User: The target is the Large polyvalent protein associated domain-containing protein from Paenibacillaceae.

Target sequence: MADKRWSYNPKPVKLGATDKSRLEAAVKQAVTASPELTQRVHRVEVKAGRIYLYCLHEQFGWDDPEAQFIKPLIEGKYAEFPMARITLFDTHGDKCEAAFQRHTGQWVSLYEGNVTECLGFIEEDNQWFL

Starting antibody Fv, with the heavy (HC) and light (LC) chains each numbered sequentially: VH: EVQLQQSGPVLVKPGASVKISCKASGYTSSSYIMHWVRQSNGKSLEWIGRIFSKTGSTSYKHNFKDKASLTVDKSSSTAYMELHSLTSEDSAVYYCARSLFRYWGQGTTLTVSS VL: QAVVTQESALTTSPGETVTLTCRSSTGAVTDRHRANWVQEKPDHLFTGLIAGTEERFPGVPARFSGSLIGDKAALTITGAQTEDEAIYFCALQHDGLNVFGGGTKLTVL

A model of the two together, with the target as the first chain:
């Protein structure tokens, strides 16, 4: 009974090391080719069938000698946050979803499409992916 | 704020083809996904399909695959929908929408009459 | 062939809370259907309210909220106002396609 692959909770695809490296390189290249994404994306990570795009935010009080931060700041003033996540449901990236992370840590799925469309969606909707 | 301006109303005979335009203004991103939707008898909405502006990649609801052809002109920030082999059943108001249906055009009324 | 069903009409009063629902013929609505809610006001004025089941677009009044209630997507207007009189459509994603409901006409008396 094959039916609605998108209507239930499918598991992310399992990627071998070669596929993971190829996907990571392809996404990094796509980010570099996009002025909008290049401005916002600090790091790309592929892990467990997901692509994470990280951004940097300047931390309030970075120059306060008494401030305590959970992690060491990047370049002395930035913290890294996941701005977007793309989950792959097949090796070729034909069936993916794009999500943003709420301040509570919950991931909210907004868009489904192939990996290229998901990147385009993230690029277009800056309000969700800051 | 994003505004979507569609071409004006169209009156044609059965069997004709028409091309409806949707031009965006008031935004900076050249990468977007444009959806096309029709409204019949001032009531129900039917999703027709979508186009990704960057690649021209399209996806259609199956009953519109032979009815509609979506394209974009990147240089003018204009998306197009061509409708083929029109019948009176295609008379409707046609809309473009983007940003997950956040922004909609004003609609284009299509009347197919003999 | 997924069919998305909404109440055809609802009536409320200013200050009241009203909930509109969105059901799928294929089964329970989940966050993977990524429900959208759209408002149509007179003269074909369409505006998006909610994406991704519960995420308001910027500028949408806080009285509008999206959720899952039982096996349906829901739009709740907490403290309805007279300007909320409109037709409300939901759209669900099915297999990479979008399917709109029939729309709910909300009257605010």
């Amino acid at each position: 009974m094959a039916d609605k692959r998108w209507s239930y909770n499918p598991k992310p695809v399992k990627l071998g090391a070669t596929d993971k490296s190829r996907l990571e390189a392809a996404v990094k290249q796509a980010v570099t080719a996009s002025p909008e994404l290049t401005q916002r994306v600090h790091r790309v990570e592929v892990k467990a069938g997901r692509i994470y795009l990280y951004c940097l935010h300047e931390q309030f009080g970075w120059d306060d000698p008494e401030a305590q931060f959970i992690k060491p700041l990047i370049e002395g003033k930035y913290a890294e946050f996941p701005m977007a996540r793309i989950t792959l449901f097949d090796t070729h990236g034909d069936k993916c979803e794009a999500a943003f992370q709420r301040h509570t840590g919950q991931w909210v799925s907004l868009y489904e499409g192939n990996v290229t469309e998901c990147l385009g969606f993230i690029e277009e909707d800056n309000q969700w992916f800051l | 704020e994003v505004q979507l301006q569609q071409s004006g109303p169209v009156l044609v005979k059965p069997g004709a083809s028409v091309k409806i335009s949707c031009k965006a203004s008031g935004y900076t991103s050249s990468s977007y996904i444009m959806h096309w939707v029709r409204q019949s008898n001032g009531k129900s909405l039917e999703w027709i399909g979508r186009i990704f502006s960057k690649t021209g990649s399209t996806s259609y609801k199956h009953n519109f695959k032979d009815k509609a052809s979506l394209t974009v002109d990147k240089s003018s920030s204009t998306a197009y929908m061509e409708l083929h082999s029109l019948t009176s059943e295609d008379s409707a108001v046609y809309y473009c929408a983007r940003s997950l249906f956040r922004y909609w055009g004003q609609g284009t009324t299509l009347t197919v009459s003999s | 062939q997924a069919v998305v069903t909404q109440e055809s009409a609802l009536t409320t009063s200013p200050g009241e809370t009203v909930t509109l629902t969105c059901r799928s013929s294929t089964g329970a609505v989940t966050d993977r259907h990524r429900a959208n809610w759209v408002q149509e006001k007179p003269d074909h004025l369409f505006t998006g309210l909610i994406a991704g089941t519960e995420e308001r677009f910027p500028g949408v009044p806080a009285r509008f909220s999206g959720s899952l209630i039982g096996d349906k997507a829901a739009l709740t207007i907490t403290g309805a106002q007279t300007e909320d009189e409109a037709i409300y459509f939901c759209a669900l994603q099915h297999d990479g396609l979008n399917v709109f409901g029939g729309g709910t006409k909300l009257t605010v008396l």

All structures and effects on binding here are computed estimates, not measurements.

What does HC R50P + LC F57S do?

Advisor: It is predicted to weaken binding greatly. HC R50, in CDR-H2, hydrogen-bonds to target Y111 and forms a salt bridge with E117, while LC F57, in CDR-L2, rests against target W128. Neither replacement keeps a stable contact, and the binder shifts. Proline cannot supply arginine's charge or hydrogen bonds, a plausible cause, though the edits are not separated.

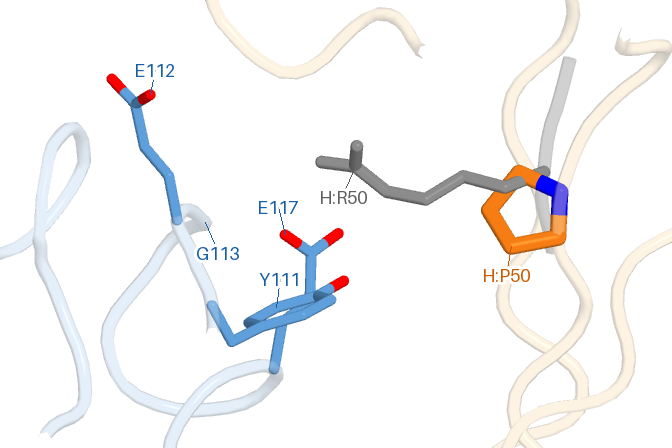
HC R50P near target Y111, E112, G113 and E117, with the old side chain gray, the new one orange and target residues blue. These views use one predicted model apiece and draw its polar contacts as dashes; the text counts only contacts that most of the models share.

User: What about HC I33V + LC G96A?

Advisor: Predicted binding is sharply reduced. In CDR-H1, I33 lies against target Y111 and F121, but the shorter valine reaches only Y111. In CDR-L3, alanine loses the backbone hydrogen bond that G96 makes with target E112. Either small change may spoil a close fit.

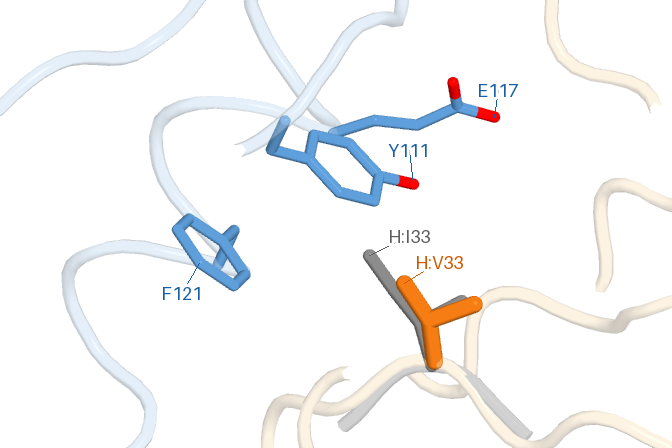
HC I33V beside target Y111, E117 and F121.

User: And HC S29K + HC S99G?

Advisor: This design is expected to reduce affinity. S29, in CDR-H1, only grazes the target. Lysine adds hydrogen bonds to target N126 and the E123 backbone and leans on E124, but brings its positive charge near target R40. In CDR-H3, glycine gives up the S99 hydrogen bond to E124. Charge repulsion may offset the new contacts.

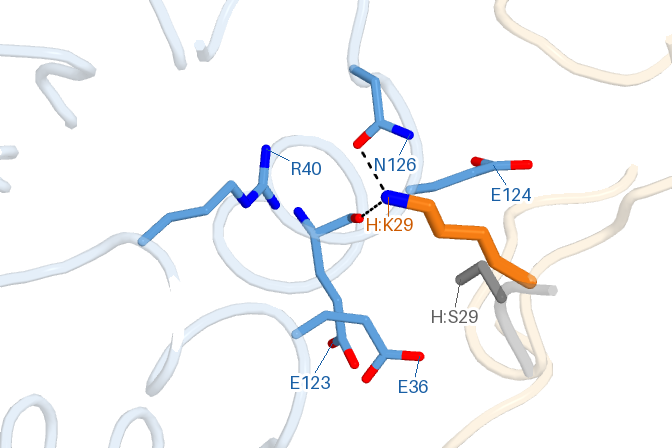
HC S29K among target E36, R40, E123, E124 and N126.

User: How does HC F52S + HC R102Q fare?

Advisor: Predicted binding drops steeply, and the binder cannot be placed reliably. F52, in CDR-H2, covers target helix residues T116, E117 and G120, whereas HC R102, in CDR-H3, just brushes target Q127. Losing the ring is the likelier cause, since serine is too small to cover that surface.

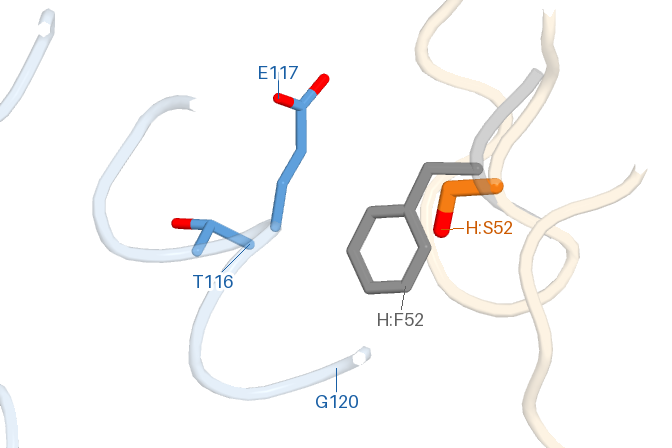
HC F52S, overlaid on the earlier pose, with target T116, E117 and G120.

User: What happens with LC R32G + LC D95N?

Advisor: The pair is predicted to strengthen binding and becomes the template. In CDR-L1, glycine gives up the R32 hydrogen bond to target N9 and salt bridge with E97, but LC D31 and R34 now engage target Y8. HC S99 loses its hydrogen bond to E124.

In CDR-L3, N95 lightly touches target K95 and E112, removing a negative charge near that glutamate. Less repulsion there, or more room around Y8, could explain the gain.

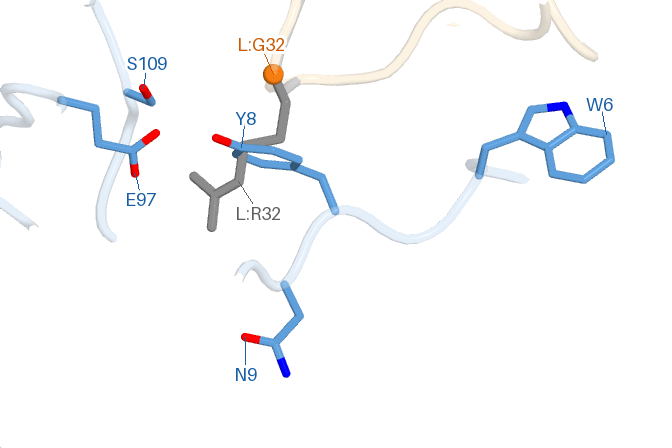
LC R32G with target W6, Y8, N9, E97 and S109.

User: What does LC V29D + LC G32K do to that template?

Advisor: Predicted binding is reduced. V29, in CDR-L1, skims target W6, and aspartate has no lasting contact. K32 lies against target Y8, and HC S99 regains its hydrogen bond to E124 as HC I33 loses its backbone bond there. Bulk at 32 or charge at 29 may unsettle the loop, but the contacts do not decide it.

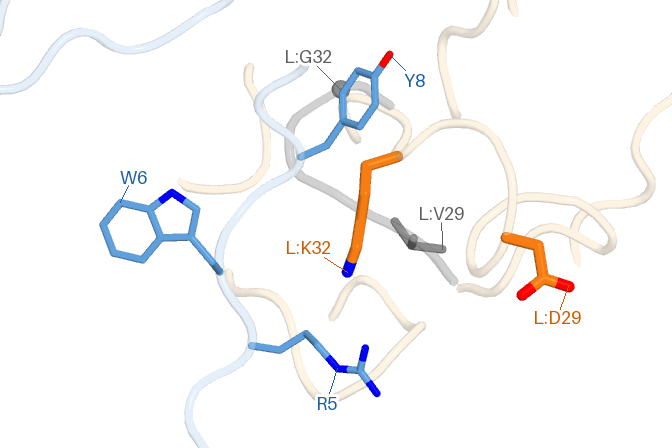
LC G32K + LC V29D near target R5, W6 and Y8, with the earlier binder overlaid on the new pose.

User: And LC D31E + LC N98W?

Advisor: These edits are expected to enhance affinity, and both enter the template. E31, in CDR-L1, stays against target Y8 but loses the aspartate's salt bridge with R5. In CDR-L3, N98 has no regular contact, while tryptophan just reaches target L110 and Y111.

HC L100 trades target L110 for Y111, and LC R34 and Q93 settle against E112, although HC F52 leaves T116 and HC S57 loses a hydrogen bond to E117. A snugger fit along the target strand may be responsible.

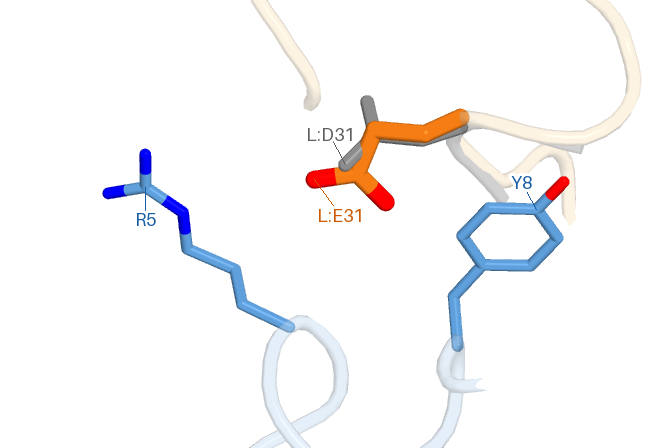
LC D31E next to target R5 and Y8.

User: What about HC L100R + LC G32V?

Advisor: Predicted binding is much reduced, with no dependable pose. L100, in CDR-H3, nestles against target Y111, F121 and W128, an aromatic patch likely to suit leucine better than a charged arginine. Valine may also crowd or stiffen CDR-L1, where G32 passes close to target Y8.

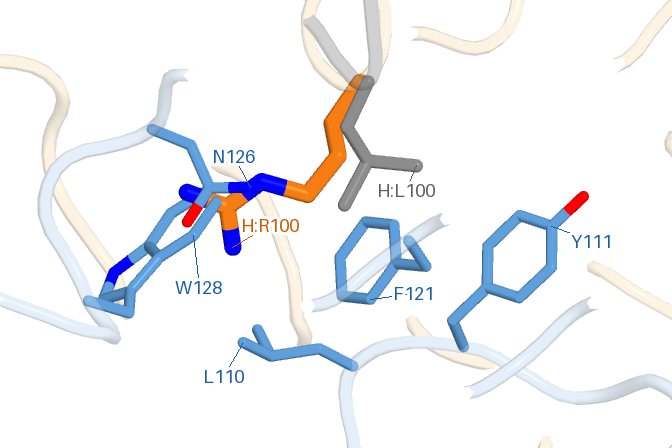
HC L100R, overlaid on the earlier pose, with target L110, Y111, F121, N126 and W128.

User: How about HC F52N + LC E55W?

Advisor: This design is predicted to weaken binding severely, and its placement is uncertain. Asparagine removes the F52 ring from target E117 and G120. E55, in CDR-L2, lies on target F100 and V108 and pairs with target R102; tryptophan is bulkier and cannot form that salt bridge. Either loss could be enough.

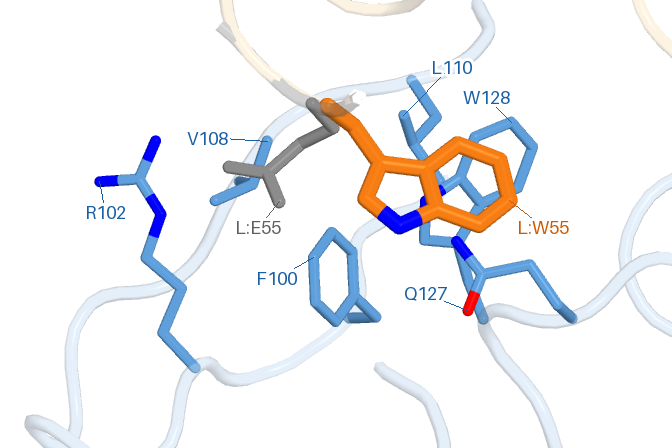
LC E55W, overlaid on the earlier pose, with target F100, R102, V108, L110, Q127 and W128.

User: What does HC S99G + LC R56K give?

Advisor: Predicted binding is essentially unchanged, so the template stays. HC 99 now hydrogen-bonds to target E124 through its backbone, which glycine preserves. In CDR-L2, K56 gains a backbone hydrogen bond to target Q127, which arginine only grazes. HC T28 and S29 lose hydrogen bonds to target D125 and E36. The serine side chain at 99 seems dispensable here.

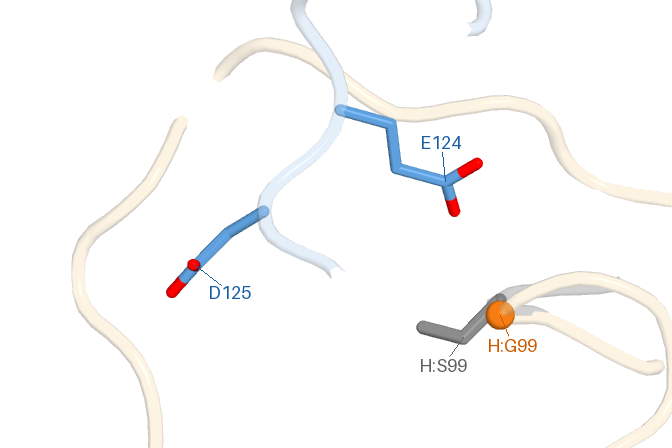
HC S99G beside target E124 and D125.

User: And HC S29G + HC Y32T?

Advisor: Expected affinity is about the same, and neither edit is kept. Glycine drops the hydrogen bond to target E36, but HC S30 takes it over. Threonine hydrogen-bonds to target E124 where tyrosine leans on it, and HC R98 gains a salt bridge there. Contacts with target D125, E123 and E112 are lost elsewhere, so the exchanges appear to balance.

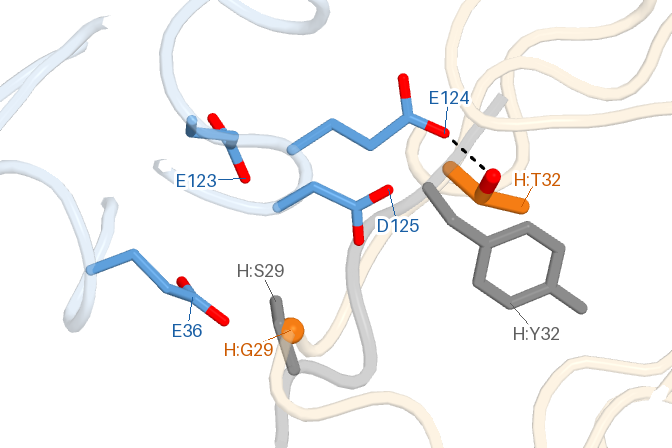
HC S29G + HC Y32T with target E36, E123, E124 and D125.

User: What happens with HC S31D + HC L100Y?

Advisor: It is expected to reduce affinity greatly, and no convincing pose emerges. S31, in CDR-H1, sits against target E123, which could repel aspartate. Tyrosine may be too large for leucine's place among target Y111, F121 and W128. Without a pose, both explanations are tentative.

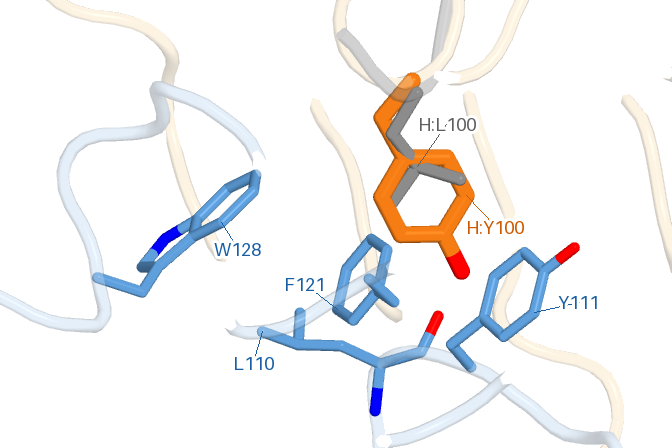
HC L100Y, overlaid on the earlier pose, with target L110, Y111, F121 and W128.

User: What about LC E31S + LC G96Y?

Advisor: Together they are predicted to weaken binding. Serine loses the E31 contact with target Y8. Tyrosine lies against target E112 and G113, and HC F52 regains T116, but the G96 backbone hydrogen bond to E112 disappears. Alanine loses that bond too, suggesting it relies on glycine's small size or flexibility.

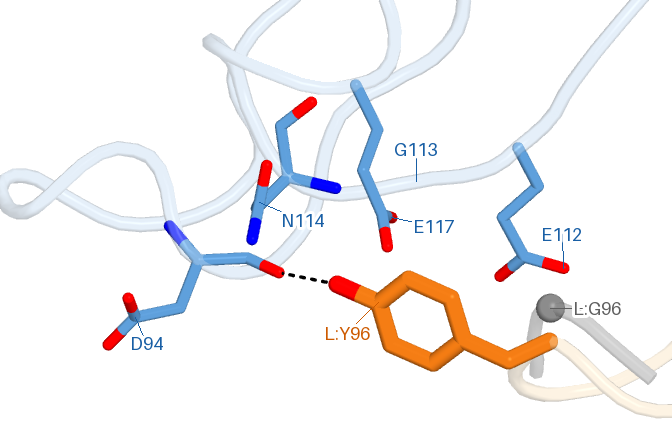
LC G96Y near target D94, E112, G113, N114 and E117.

User: How does HC S99L + LC F57E fare?

Advisor: Predicted binding is improved, making this the template. Leucine exchanges a backbone hydrogen bond to target E124 for side-chain packing against E124 and D125, and HC F52 recovers T116. E57 keeps only slight contact with target W128. HC L100 also leaves W128, HC T28 loses D125, and LC R34 packs less closely on E112.

The added leucine surface may outweigh these losses. The F57 ring appears dispensable, which points toward R50P as the problem in the first design.

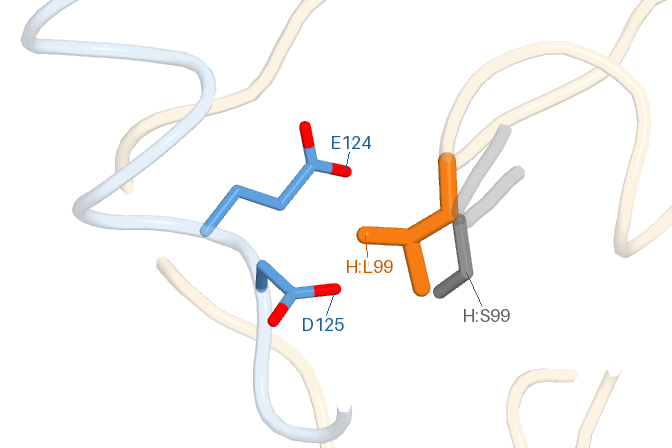
HC S99L with target E124 and D125.

User: And HC R102Y + LC E31K?

Advisor: Predicted binding falls sharply, leaving no trustworthy pose. In this template HC R102 forms a salt bridge with target D125, which tyrosine cannot make. LC E31 rests on target Y8, and lysine reverses its charge near target R5. Both changes plausibly worsen the charge match.

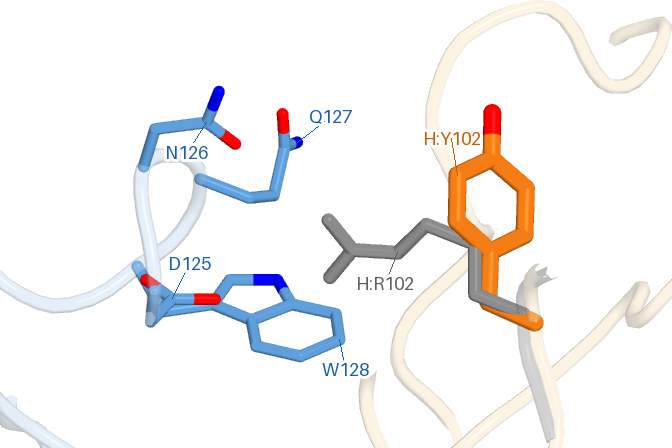
HC R102Y, overlaid on the earlier pose, with target D125, N126, Q127 and W128.

User: What does HC L99A + LC R34Q do?

Advisor: It is predicted to weaken binding considerably. Alanine loses the packing on target D125 and hardly reaches E124. In CDR-L1, glutamine keeps the R34 contacts along target S109, L110 and Y111 and adds hydrogen bonds to the strand's backbone, but forfeits the salt bridges with E97 and E112. HC L100 also leaves target F121. Since small residues at 99 are tolerated in earlier templates, the missing charge is probably the larger cost.

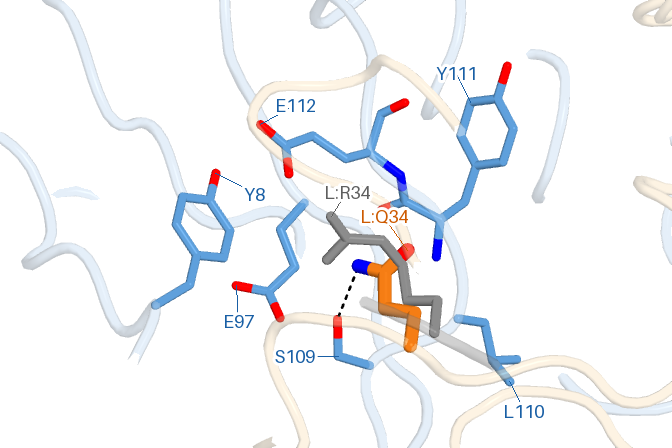
LC R34Q with target Y8, E97, S109, L110, Y111 and E112.

User: Which design is best overall?

Advisor: The template carrying HC S99L + LC D31E + LC R32G + LC F57E + LC D95N + LC N98W. Its interface is confidently modelled, and predicted binding is much improved over the start.

Final sequence: VH: EVQLQQSGPVLVKPGASVKISCKASGYTSSSYIMHWVRQSNGKSLEWIGRIFSKTGSTSYKHNFKDKASLTVDKSSSTAYMELHSLTSEDSAVYYCARLLFRYWGQGTTLTVSS VL: QAVVTQESALTTSPGETVTLTCRSSTGAVTEGHRANWVQEKPDHLFTGLIAGTEEREPGVPARFSGSLIGDKAALTITGAQTEDEAIYFCALQHNGLWVFGGGTKLTVL

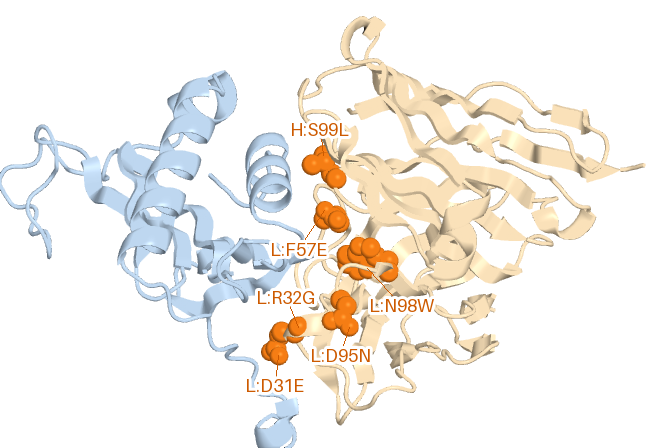
The final complex, with the target pale blue, the binder pale orange and side chains that differ from the start as orange spheres.

User: What does this target want from a binder?

Advisor: The predictions favor positive charges facing its acidic residues: HC R50 at target E117, HC K54 at E123, HC R98 at E124, HC R102 at D125, and LC R34 at E97 and E112. Target R102 calls for the opposite charge, supplied by LC E54 and E55.

They also favor well-fitted nonpolar side chains: HC I33 and L100 on target Y111 and F121, the HC F52 ring on the helix, and HC L99 against E124 and D125. The preferred light chain has glycine at 32 and 96, glutamate at 31 beside target Y8, neutral asparagine at 95 and tryptophan at 98.

Because edits come in pairs, individual preferences remain inferences. The predictions argue against removing the charge at HC 50, LC 34 or LC 55, shrinking HC 33 or 52, enlarging or charging HC 100, adding side chains at LC 32 or 96, and placing like charges together, as at HC 29 near target R40.